# What a five-helix binder needs against a bacterial sorting domain

## How the starting design sits

What is the target? It is a secretion system C-terminal sorting domain-containing protein from *Ornithobacterium rhinotracheale*. Domains of this kind typically mark proteins for export through the type IX secretion system.

Target sequence: MKKYLLVLLLAIAYMHAESFGDFQRSEAVGCQSFENKIDQDRVKLSPNPAVDSFKVYVEDGEEIKGITIYSILGSVVFNKEVSSKSKKSIEINISNLKKGKYLVKVFFADNSSEVKPLIKQ

What is set against it? The partner is a 93-residue minibinder made of five helices.

Starting binder: DIEEEAEELAEKLPDDILIQIFRFVDSLGEFSDEEVVEKAKETFRRILEYFIGNPDEEEIDMAAEIFKEFKKSPLSPKQRMMVFMMLVIAKLQ

The two are predicted to dock like this:
């Protein structure tokens, strides 16, 4: 019980050290769609694991408007607006990323999103 | 370094659990306070079951209530993830 109070105080101190300068309203997209999106298969990432690059393959009839890659703690490490018209795949270069696991969020034209894991080797 | 500990812990999680945490944190502002507590409990339970097998439900309830208090602050997704992971780390120690 008391150690959770200490965690609370440490978390407050951590947030003060960051100064809140970067708070953003990061919703609008992925809102109500998250309750069961894990099973959707509107895109595929290949190769995975990836070395220097991978492709985002888009199912027929789907249109994406953006791709964001997050570290496993939620920091944005890559962001790309997609101006594609019926593209079947989009190549992403990740040669500058450290080895590890990442989360790839794909934004669709209908304002929904999917999140896929990516392993960088 | 608390950030390194959180990262190492997250790297050990199965992909489906990690994605569940991320989606919860990313969409947090869309939930009522009651919904946040229930989803936080569900997510904490999955993580703690993975690491220790039979987590104490009272500690899950307390962690979820503490996390709800941080929902009231305008935090970035990373800050929310860090608060969440700090609560997990505290339970594992």
């Amino acid at each position: 019980m008391k150690k959770y109070l200490l965690v609370l105080l440490l978390a407050i101190a951590y947030m003060h050290a960051e100064s809140f300068g970067d708070f953003q309203r990061s919703e609008a997209v992925g809102c109500q769609s998250f309750e069961n999106k894990i099973d959707q298969d509107r895109v595929k990432l290949s190769p995975n694991p990836a070395v220097d690059s991978f492709k985002v393959y888009v199912e027929d009839g789907e249109e994406i408007k953006g791709i964001t890659i997050y570290s496993i703690l939620g920091s944005v490490v890559f962001n790309k607006e997609v101006s594609s018209k019926s593209k079947k795949s989009i190549e992403i270069n990740i040669s500058n990323l450290k080895k590890g696991k990442y989360l790839v969020k794909v934004f669709f034209a209908d304002n929904s999103s999917e999140v896929k894991p990516l392993i960088k080797q | 370094d608390i950030e390194e500990e959180a990262e190492e812990l997250a790297e050990k999680l199965p992909d489906d659990i990690l994605i569940q945490i991320f989606r919860f944190v990313d969409s947090l502002g869309e939930f009522s306070d009651e919904e946040v507590v229930e989803k936080a409990k569900e997510t904490f339970r999955r993580i703690l079951e993975y690491f220790i097998g039979n987590p104490d439900e009272e500690e899950i309830d307390m962690a979820a209530e503490i996390f709800k208090e941080f929902k009231k602050s305008p935090l970035s997704p990373k800050q929310r993830m860090m608060v969440f992971m700090m609560l997990v780390i505290a339970k594992l120690q």

How does it sit? Binder helices 1 and 2 lie over the target's strands and the turn at I72 and L73. F22 reaches Y70, L103 and V115, while D15 and D26 form salt bridges with K101 and K105. Binder helices 4 and 5 run along the target's first helix, where F70 meets L8, A11 and M15, and M82 meets Y14. One awkward spot is binder E3, which sits close to target E18 with the same charge.

How far can this be trusted? Every structure and every verdict here is computed by a structure prediction model, and no assay has tested any of it.

## Helix 1 and the I72 turn

Do A to L at position 10, E to D at position 11 and Y to F at position 50 make this binder stickier to the target?

Yes, stickier by prediction, and all three become part of the reference. Residues 10 and 11 in helix 1 touch target I72 both before and after. Position 50, in helix 3, has no lasting contact either way. E3 gains Y14, while A6 loses L73. Leucine's larger greasy side chain probably covers I72 better than alanine's, though the three substitutions were not tested apart.

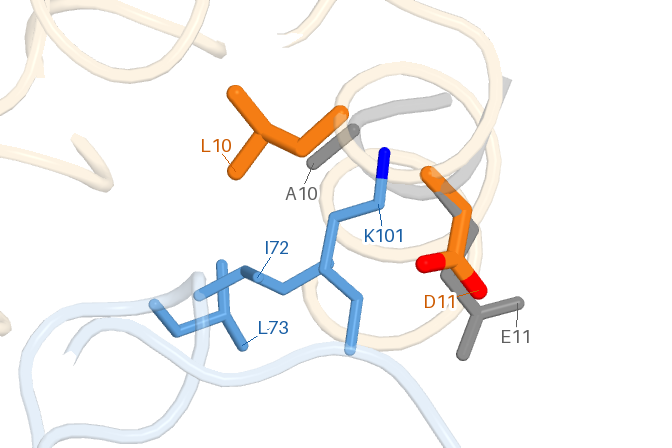
A to L at position 10 and E to D at position 11, with the old side chains in gray, the new ones in orange and target residues I72, L73 and K101 in blue. Throughout, dashed lines are the polar contacts of just the one model drawn; some don't hold up in repeat predictions, and the text doesn't count them.

Good or bad for binding: L to M at position 10 with K to G at position 78?

Bad, and by a wide margin in the model; the reference stays. M10 still rests on I72. At the start of helix 5, K78 lightly brushes Y14, E18, L73, G74 and S75, whereas G78 grazes only L73 and G74. L18 also loses L103. Glycine has no side chain to cover the turn, which may be part of the cost.

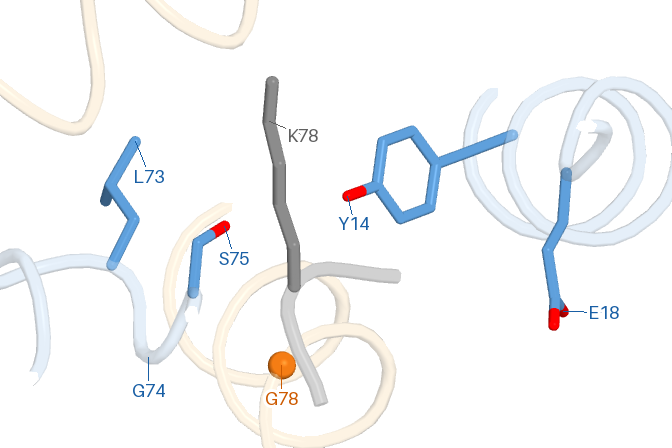
K to G at position 78, near target residues Y14, E18, L73, G74 and S75.

## The Y70 strand and the first target helix

How do D to Y at position 11, F to Y at position 22 and I to V at position 66 look for binding?

Poor; predicted binding deteriorates, and none is kept. Y11 holds I72 and adds K101, including a hydrogen bond to its backbone. In helix 2, Y22 hydrogen-bonds to the backbone of S71, I72 and G74 but gives up V115. In helix 4, V66 trades Y4 for a faint touch on L8. The new hydrogen bonds evidently don't pay for the whole set, perhaps because tyrosine's polar hydroxyl suits this greasy site less well than plain phenylalanine.

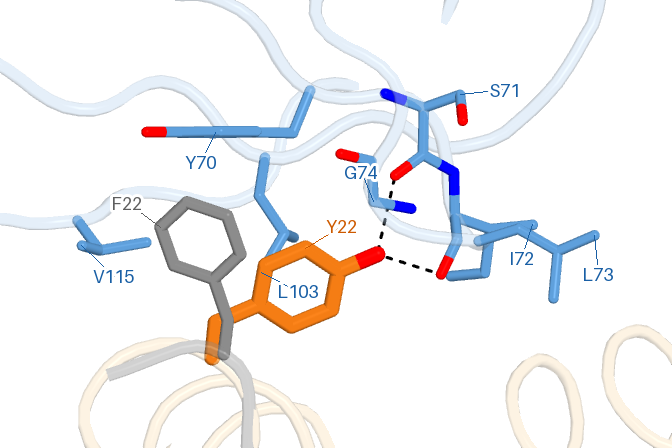
F to Y at position 22, with target residues Y70, S71, I72, L73, G74, L103 and V115.

Does the variant with L to W at position 13 and F to V at position 70 bind the target more tightly than the reference does?

No, far less tightly, according to the model, so the reference is unchanged. L13 only grazes K101; W13 forms a hydrogen bond to it through its own backbone, as does D11. In helix 4, F70 covers L8, A11 and M15, while V70 has no lasting contact. L18 loses L103 and M86 loses Y14. Valine may simply be too small to reach the target helix, but the pair can't be separated.

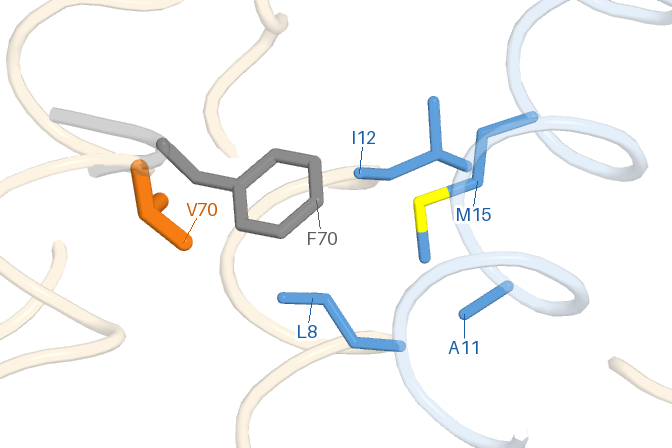
F to V at position 70, beside target residues L8, A11, I12 and M15.

Do M to E at position 62 and P to I at position 77 make this binder stickier to the target?

Yes, stickier by prediction, and both join the reference. In helix 4, M62 touches M1 and Y4, and E62 keeps only M1. In helix 5, P77 makes slight contact with L73 and G74, while I77 settles firmly against Y70 and G74. Isoleucine's greasy side chain beside the Y70 ring is a plausible source of the gain, though the share owed to E62 is unknown.

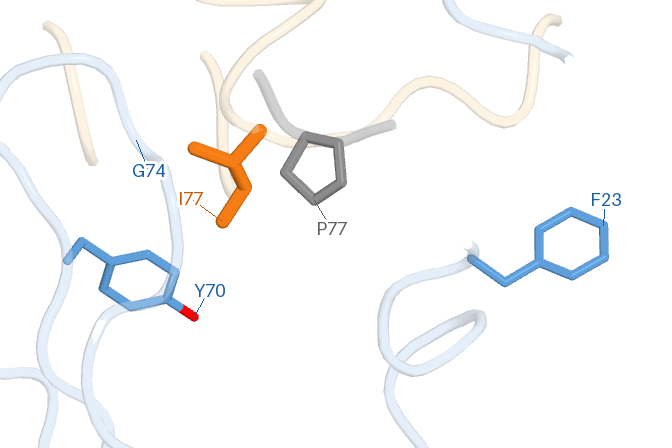
P to I at position 77, with target residues F23, Y70 and G74.

## Around I72 and L73

Good or bad for binding: E to R at position 7, L to K at position 10 and E to Q at position 59?

Bad; the predicted loss is large, and all three are dropped. E7 and L10 both cover I72 and L73. R7 keeps only L73, and K10 keeps only I72, adding a hydrogen bond to its backbone. In helix 4, Q59 loses E59's contact with Y4. F22 gains K105, but L18 loses L103 and L87 loses Y4. E3 also moves out of E18's reach, which should have helped. A charged lysine is probably a poor replacement for leucine on this greasy patch.

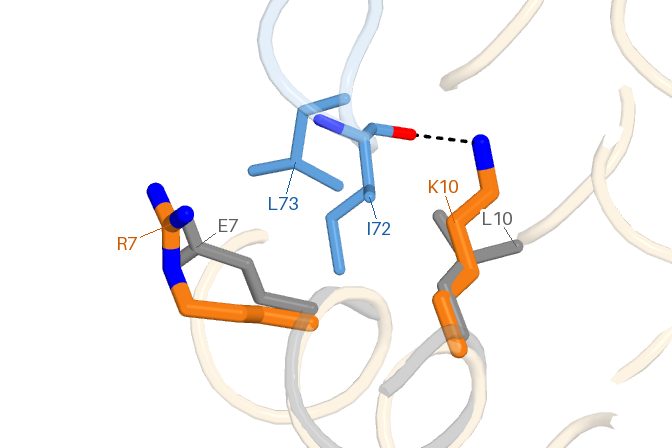
L to K at position 10 and E to R at position 7, with the old binder laid onto the new pose and target residues I72 and L73 shown.

How do F to M at position 22, A to Q at position 63 and A to G at position 90 look for binding?

Poor; the model expects weaker binding, so the reference holds. M22 keeps Y70 and L103 but loses V115. Q63 drops A63's contact with Y4, and G90 gives up light touches on K3 and V7. The binder also settles differently, with F70 leaving L8 and L87 leaving Y4. Methionine is greasy but has no aromatic ring, which may matter beside Y70.

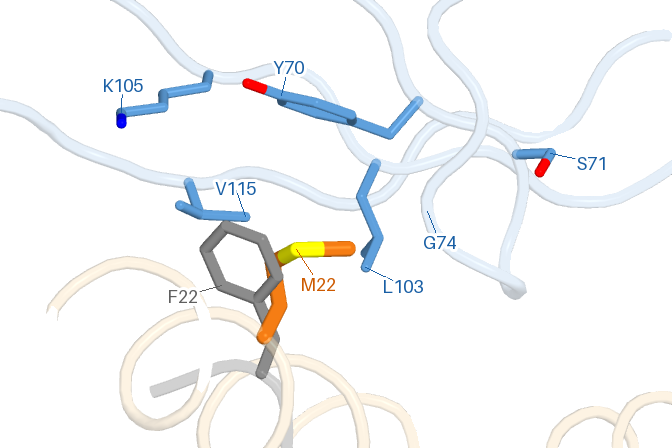
F to M at position 22, with target residues Y70, S71, G74, L103, K105 and V115.

Does the variant with E to Y at position 7 and I to E at position 66 bind the target more tightly than the reference does?

Yes, more tightly in the prediction, and both substitutions are carried forward. Y7 touches the same two residues as E7 did, I72 and L73. In helix 4, I66 only skims L8, whereas E66 rests on Y4. L87 loses Y4 in exchange. An aromatic side chain likely suits I72 and L73 better than a charged one, although the two changes arrive together.

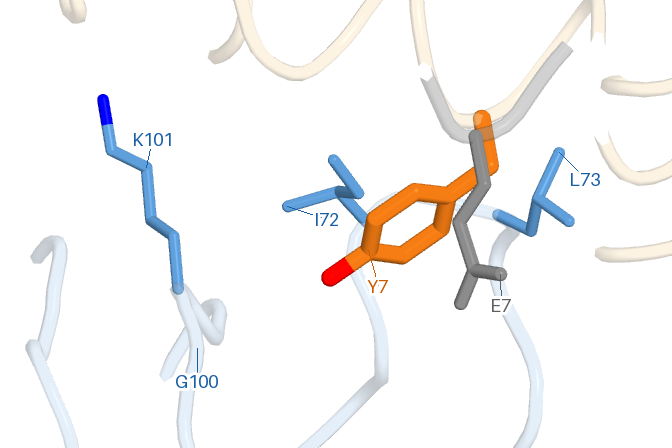
E to Y at position 7, with target residues I72, L73, G100 and K101.

## Helix 2 along the strands

Do D to W at position 15 and F to Q at position 70 make this binder stickier to the target?

No, about equally sticky by prediction, and the reference is retained. D15 has a salt bridge with K101 and a contact with P117. W15 gives up the salt bridge and spreads over K101, Y102, L103, P117, L118 and I119. Q70 loses F70's hold on L8, A11 and M15, merely grazing I12. The pose moves: D11 gains a backbone hydrogen bond to K101, while L18 loses L103, R23 loses its hydrogen bond to the S113 backbone and M82 loses Y14. The bulky tryptophan's added contact may offset these losses.

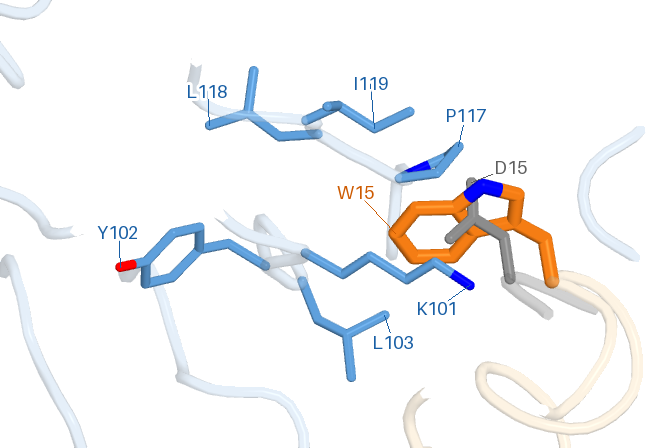
D to W at position 15, with target residues K101, Y102, L103, P117, L118 and I119.

Good or bad for binding: E to Y at position 3 with E to L at position 30?

Bad, by prediction, so neither is adopted. E3 hydrogen-bonds to Y14 and touches L73, despite sitting near like-charged E18. Y3 instead hydrogen-bonds to E18 and meets M15. At the end of helix 2, E30 rests on S33, but L30 only skims S26 and A28. As the pose shifts, I19 gains P117, F70 gains I12 and M82 swaps Y14 for M15, while R23 loses its hydrogen bonds to S113. Greasy leucine probably has little to offer this polar loop.

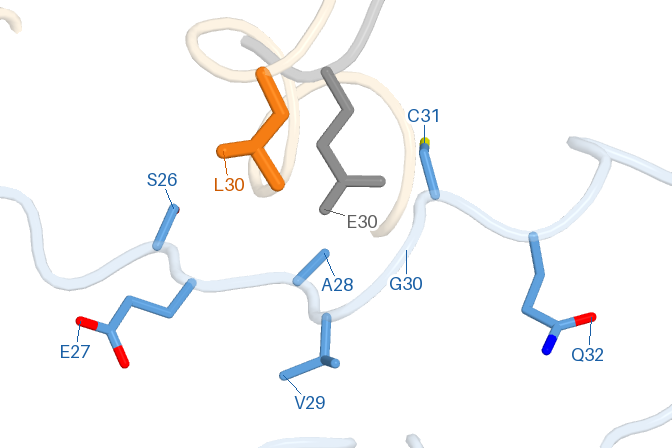
E to L at position 30, with target residues S26, E27, A28, V29, G30, C31 and Q32.

How do L to V at position 18, S to R at position 27 and L to D at position 87 look for binding?

Poor; predicted binding deteriorates sharply, and the reference remains. L18 covers I72 and L103, S27 lightly touches Q32 and S33, and L87 meets V7. For the variant, the model can't settle on a trustworthy arrangement, so there are no new contacts to compare. Placing a charged aspartate where leucine met V7 is one likely problem, but the blame can't be divided.

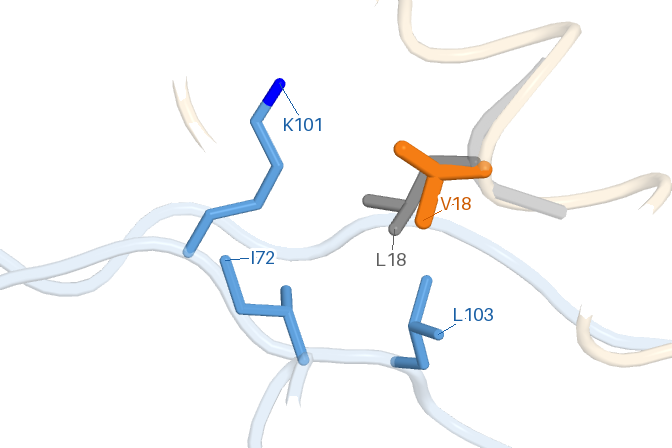
L to V at position 18, with the variant laid onto the earlier design's pose and target residues I72, K101 and L103 shown.

Does the variant with Y to E at position 7, R to E at position 23 and K to I at position 91 bind the target more tightly than the reference does?

No, less tightly in the model, so all three are left out. E7 keeps L73 but loses I72. R23 hydrogen-bonds to S113, both side chain and backbone, and lies on V115; E23 turns to K37 instead. I91 still touches Y4 but lacks K91's hydrogen bond. K78 loses G74. E59 gains a salt bridge with K3, and the backbone of A90 a hydrogen bond to it. The new charge pairing seems not to repay what is lost.

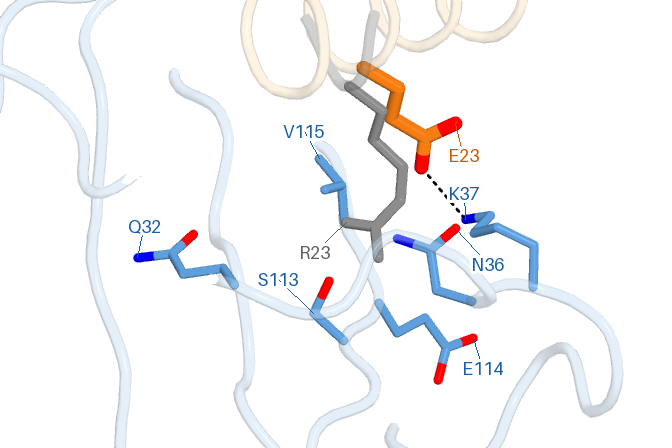
R to E at position 23, with target residues Q32, N36, K37, S113, E114 and V115.

## Helices 1 and 5 at the turn

Do Y to E at position 7, E to F at position 62 and I to P at position 77 make this binder stickier to the target?

No, less sticky by prediction, and the reference stands. E7 still touches I72 and L73. F62 loses E62's hydrogen bond to Y4 but covers both M1 and Y4. P77 keeps Y70 and loses G74. In the altered pose, R23 loses its hydrogen bond to the S113 side chain and K78 loses G74. Putting a charge back against I72 and L73 may contribute.

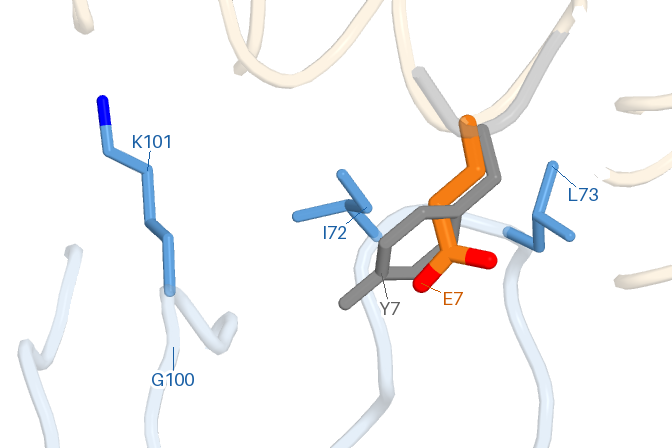
Y to E at position 7, with target residues I72, L73, G100 and K101.

Good or bad for binding: L to F at position 10, K to F at position 39 and L to K at position 75?

Bad, in the model's view, and none is kept. F10 touches I72 and L73 just as L10 did. K39 has no lasting contact, and F39 only grazes F34. K75 stays on M15, as L75 was. I2, M86 and Q93 even gain target residues L10, V7 and K3. These contacts don't explain the decline; a charged lysine against greasy M15 is one possible cause.

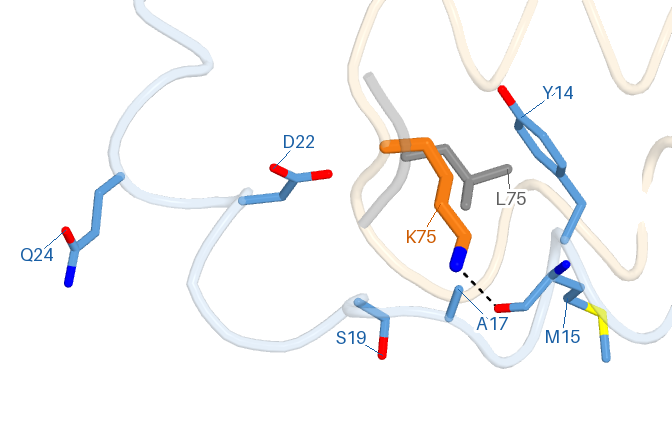
L to K at position 75, with target residues Y14, M15, A17, S19, D22 and Q24.

How do E to S at position 3 and K to V at position 78 look for binding?

Unremarkable, with predicted binding about unchanged, so the reference is kept. S3 gives up E3's hydrogen bond to Y14 and barely meets L73, but it also removes the like charge near E18. V78 loses K78's salt bridge with E18 while still covering G74 and S75. The pose shifts, with Q79 gaining A17, M86 gaining L9 and M82 losing Y14. Relief from the E3–E18 repulsion may balance the lost polar contacts.

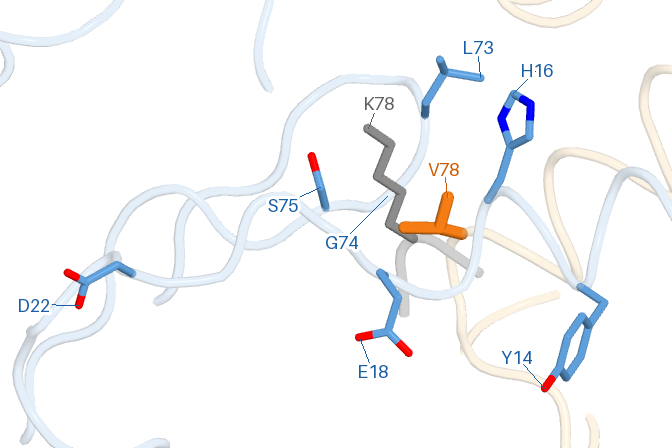
K to V at position 78, with target residues Y14, H16, E18, D22, L73, G74 and S75.

## Helix 2 at V115 and L103

Does the variant with I to F at position 19 and F to Y at position 31 bind the target more tightly than the reference does?

No, far less tightly, by prediction, and the reference is untouched. F19 still rests on V115, as I19 did, and position 31 has no lasting contact before or after. The losses lie nearby: Y7 leaves L73, D15 leaves P117 and L18 leaves L103. The bulkier phenylalanine may push these neighbors out of place.

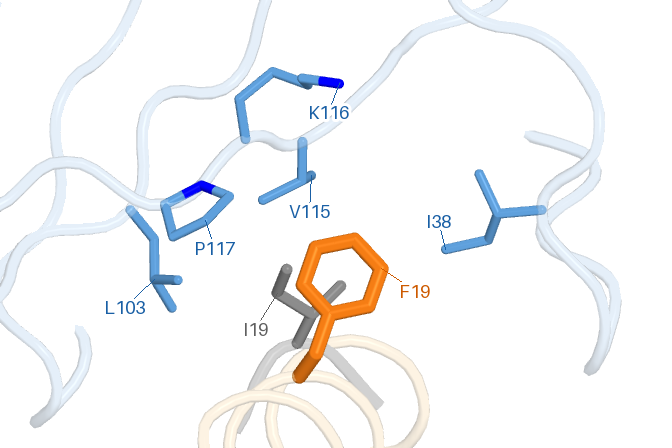
I to F at position 19, with target residues I38, L103, V115, K116 and P117.

Do F to N at position 22, E to K at position 59 and I to E at position 77 make this binder stickier to the target?

No, much less sticky in the model, and all three are rejected. N22 keeps only L103 of F22's three partners, Y70, L103 and V115. K59 loses E59's hydrogen bond to Y4, and E77 drops G74 and only grazes Y70. The pose shifts, L18 leaves both I72 and L103, and R23 loses its hydrogen bond to the S113 backbone. Polar and charged side chains likely fit poorly where F22 and I77 met a greasy surface.

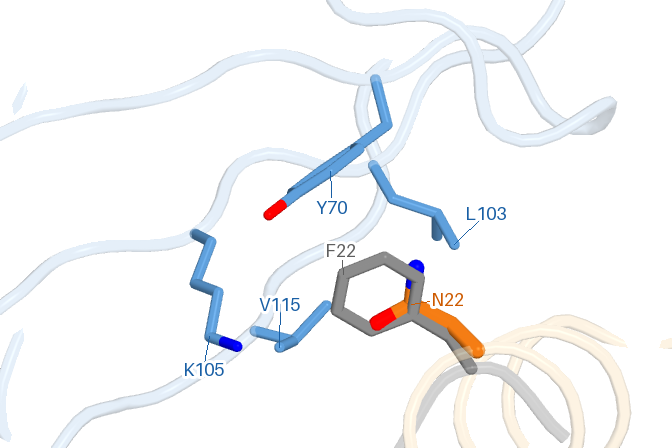
F to N at position 22, with target residues Y70, L103, K105 and V115.

## The whole interface

Which design ends up best? It is the reference that carries L10, D11, F50, E62, I77, Y7 and E66, and it is predicted to bind far better than the start.

Best design: DIEEEAYELLDKLPDDILIQIFRFVDSLGEFSDEEVVEKAKETFRRILEFFIGNPDEEEIDEAAEEFKEFKKSPLSIKQRMMVFMMLVIAKLQ

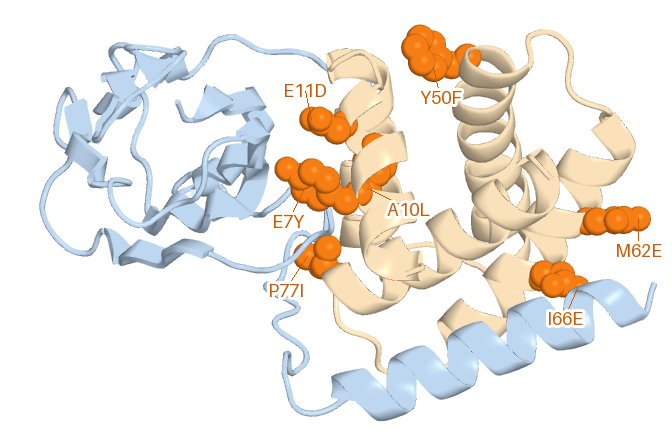
The whole final complex, with the target in pale blue, the binder in pale orange and the side chains that differ from the start as orange spheres.

What does this target want from a binder? The predictions favor a greasy center: Y7 and L10 on I72 and L73, L18 on I72 and L103, F22 on Y70, L103 and V115, and I77 on Y70 and G74. At position 22, tyrosine, methionine and asparagine all appear in weaker variants, so phenylalanine looks like the safest choice. Position 10 tells a similar story for methionine, lysine and phenylalanine. At position 19, isoleucine seems preferable to a larger ring.

Where do polar side chains belong? Around the center, the model favors R23 at S113, D26 at K105, and E59, E62 and K91 near Y4. D15 pairs with K101, though tryptophan there came out even alongside another change. Position 78 seems to need a side chain over G74 and S75: valine held level in company, while glycine was in a much weaker pair.

What should be avoided? Charge against I72 and L73, polar replacements at F22, and aspartate at position 87, which faces V7, all look risky. Position 70 stays open, since valine came with a large loss and glutamine with almost none. Every substitution was tried in company, so these preferences are leads to test one at a time, not settled rules.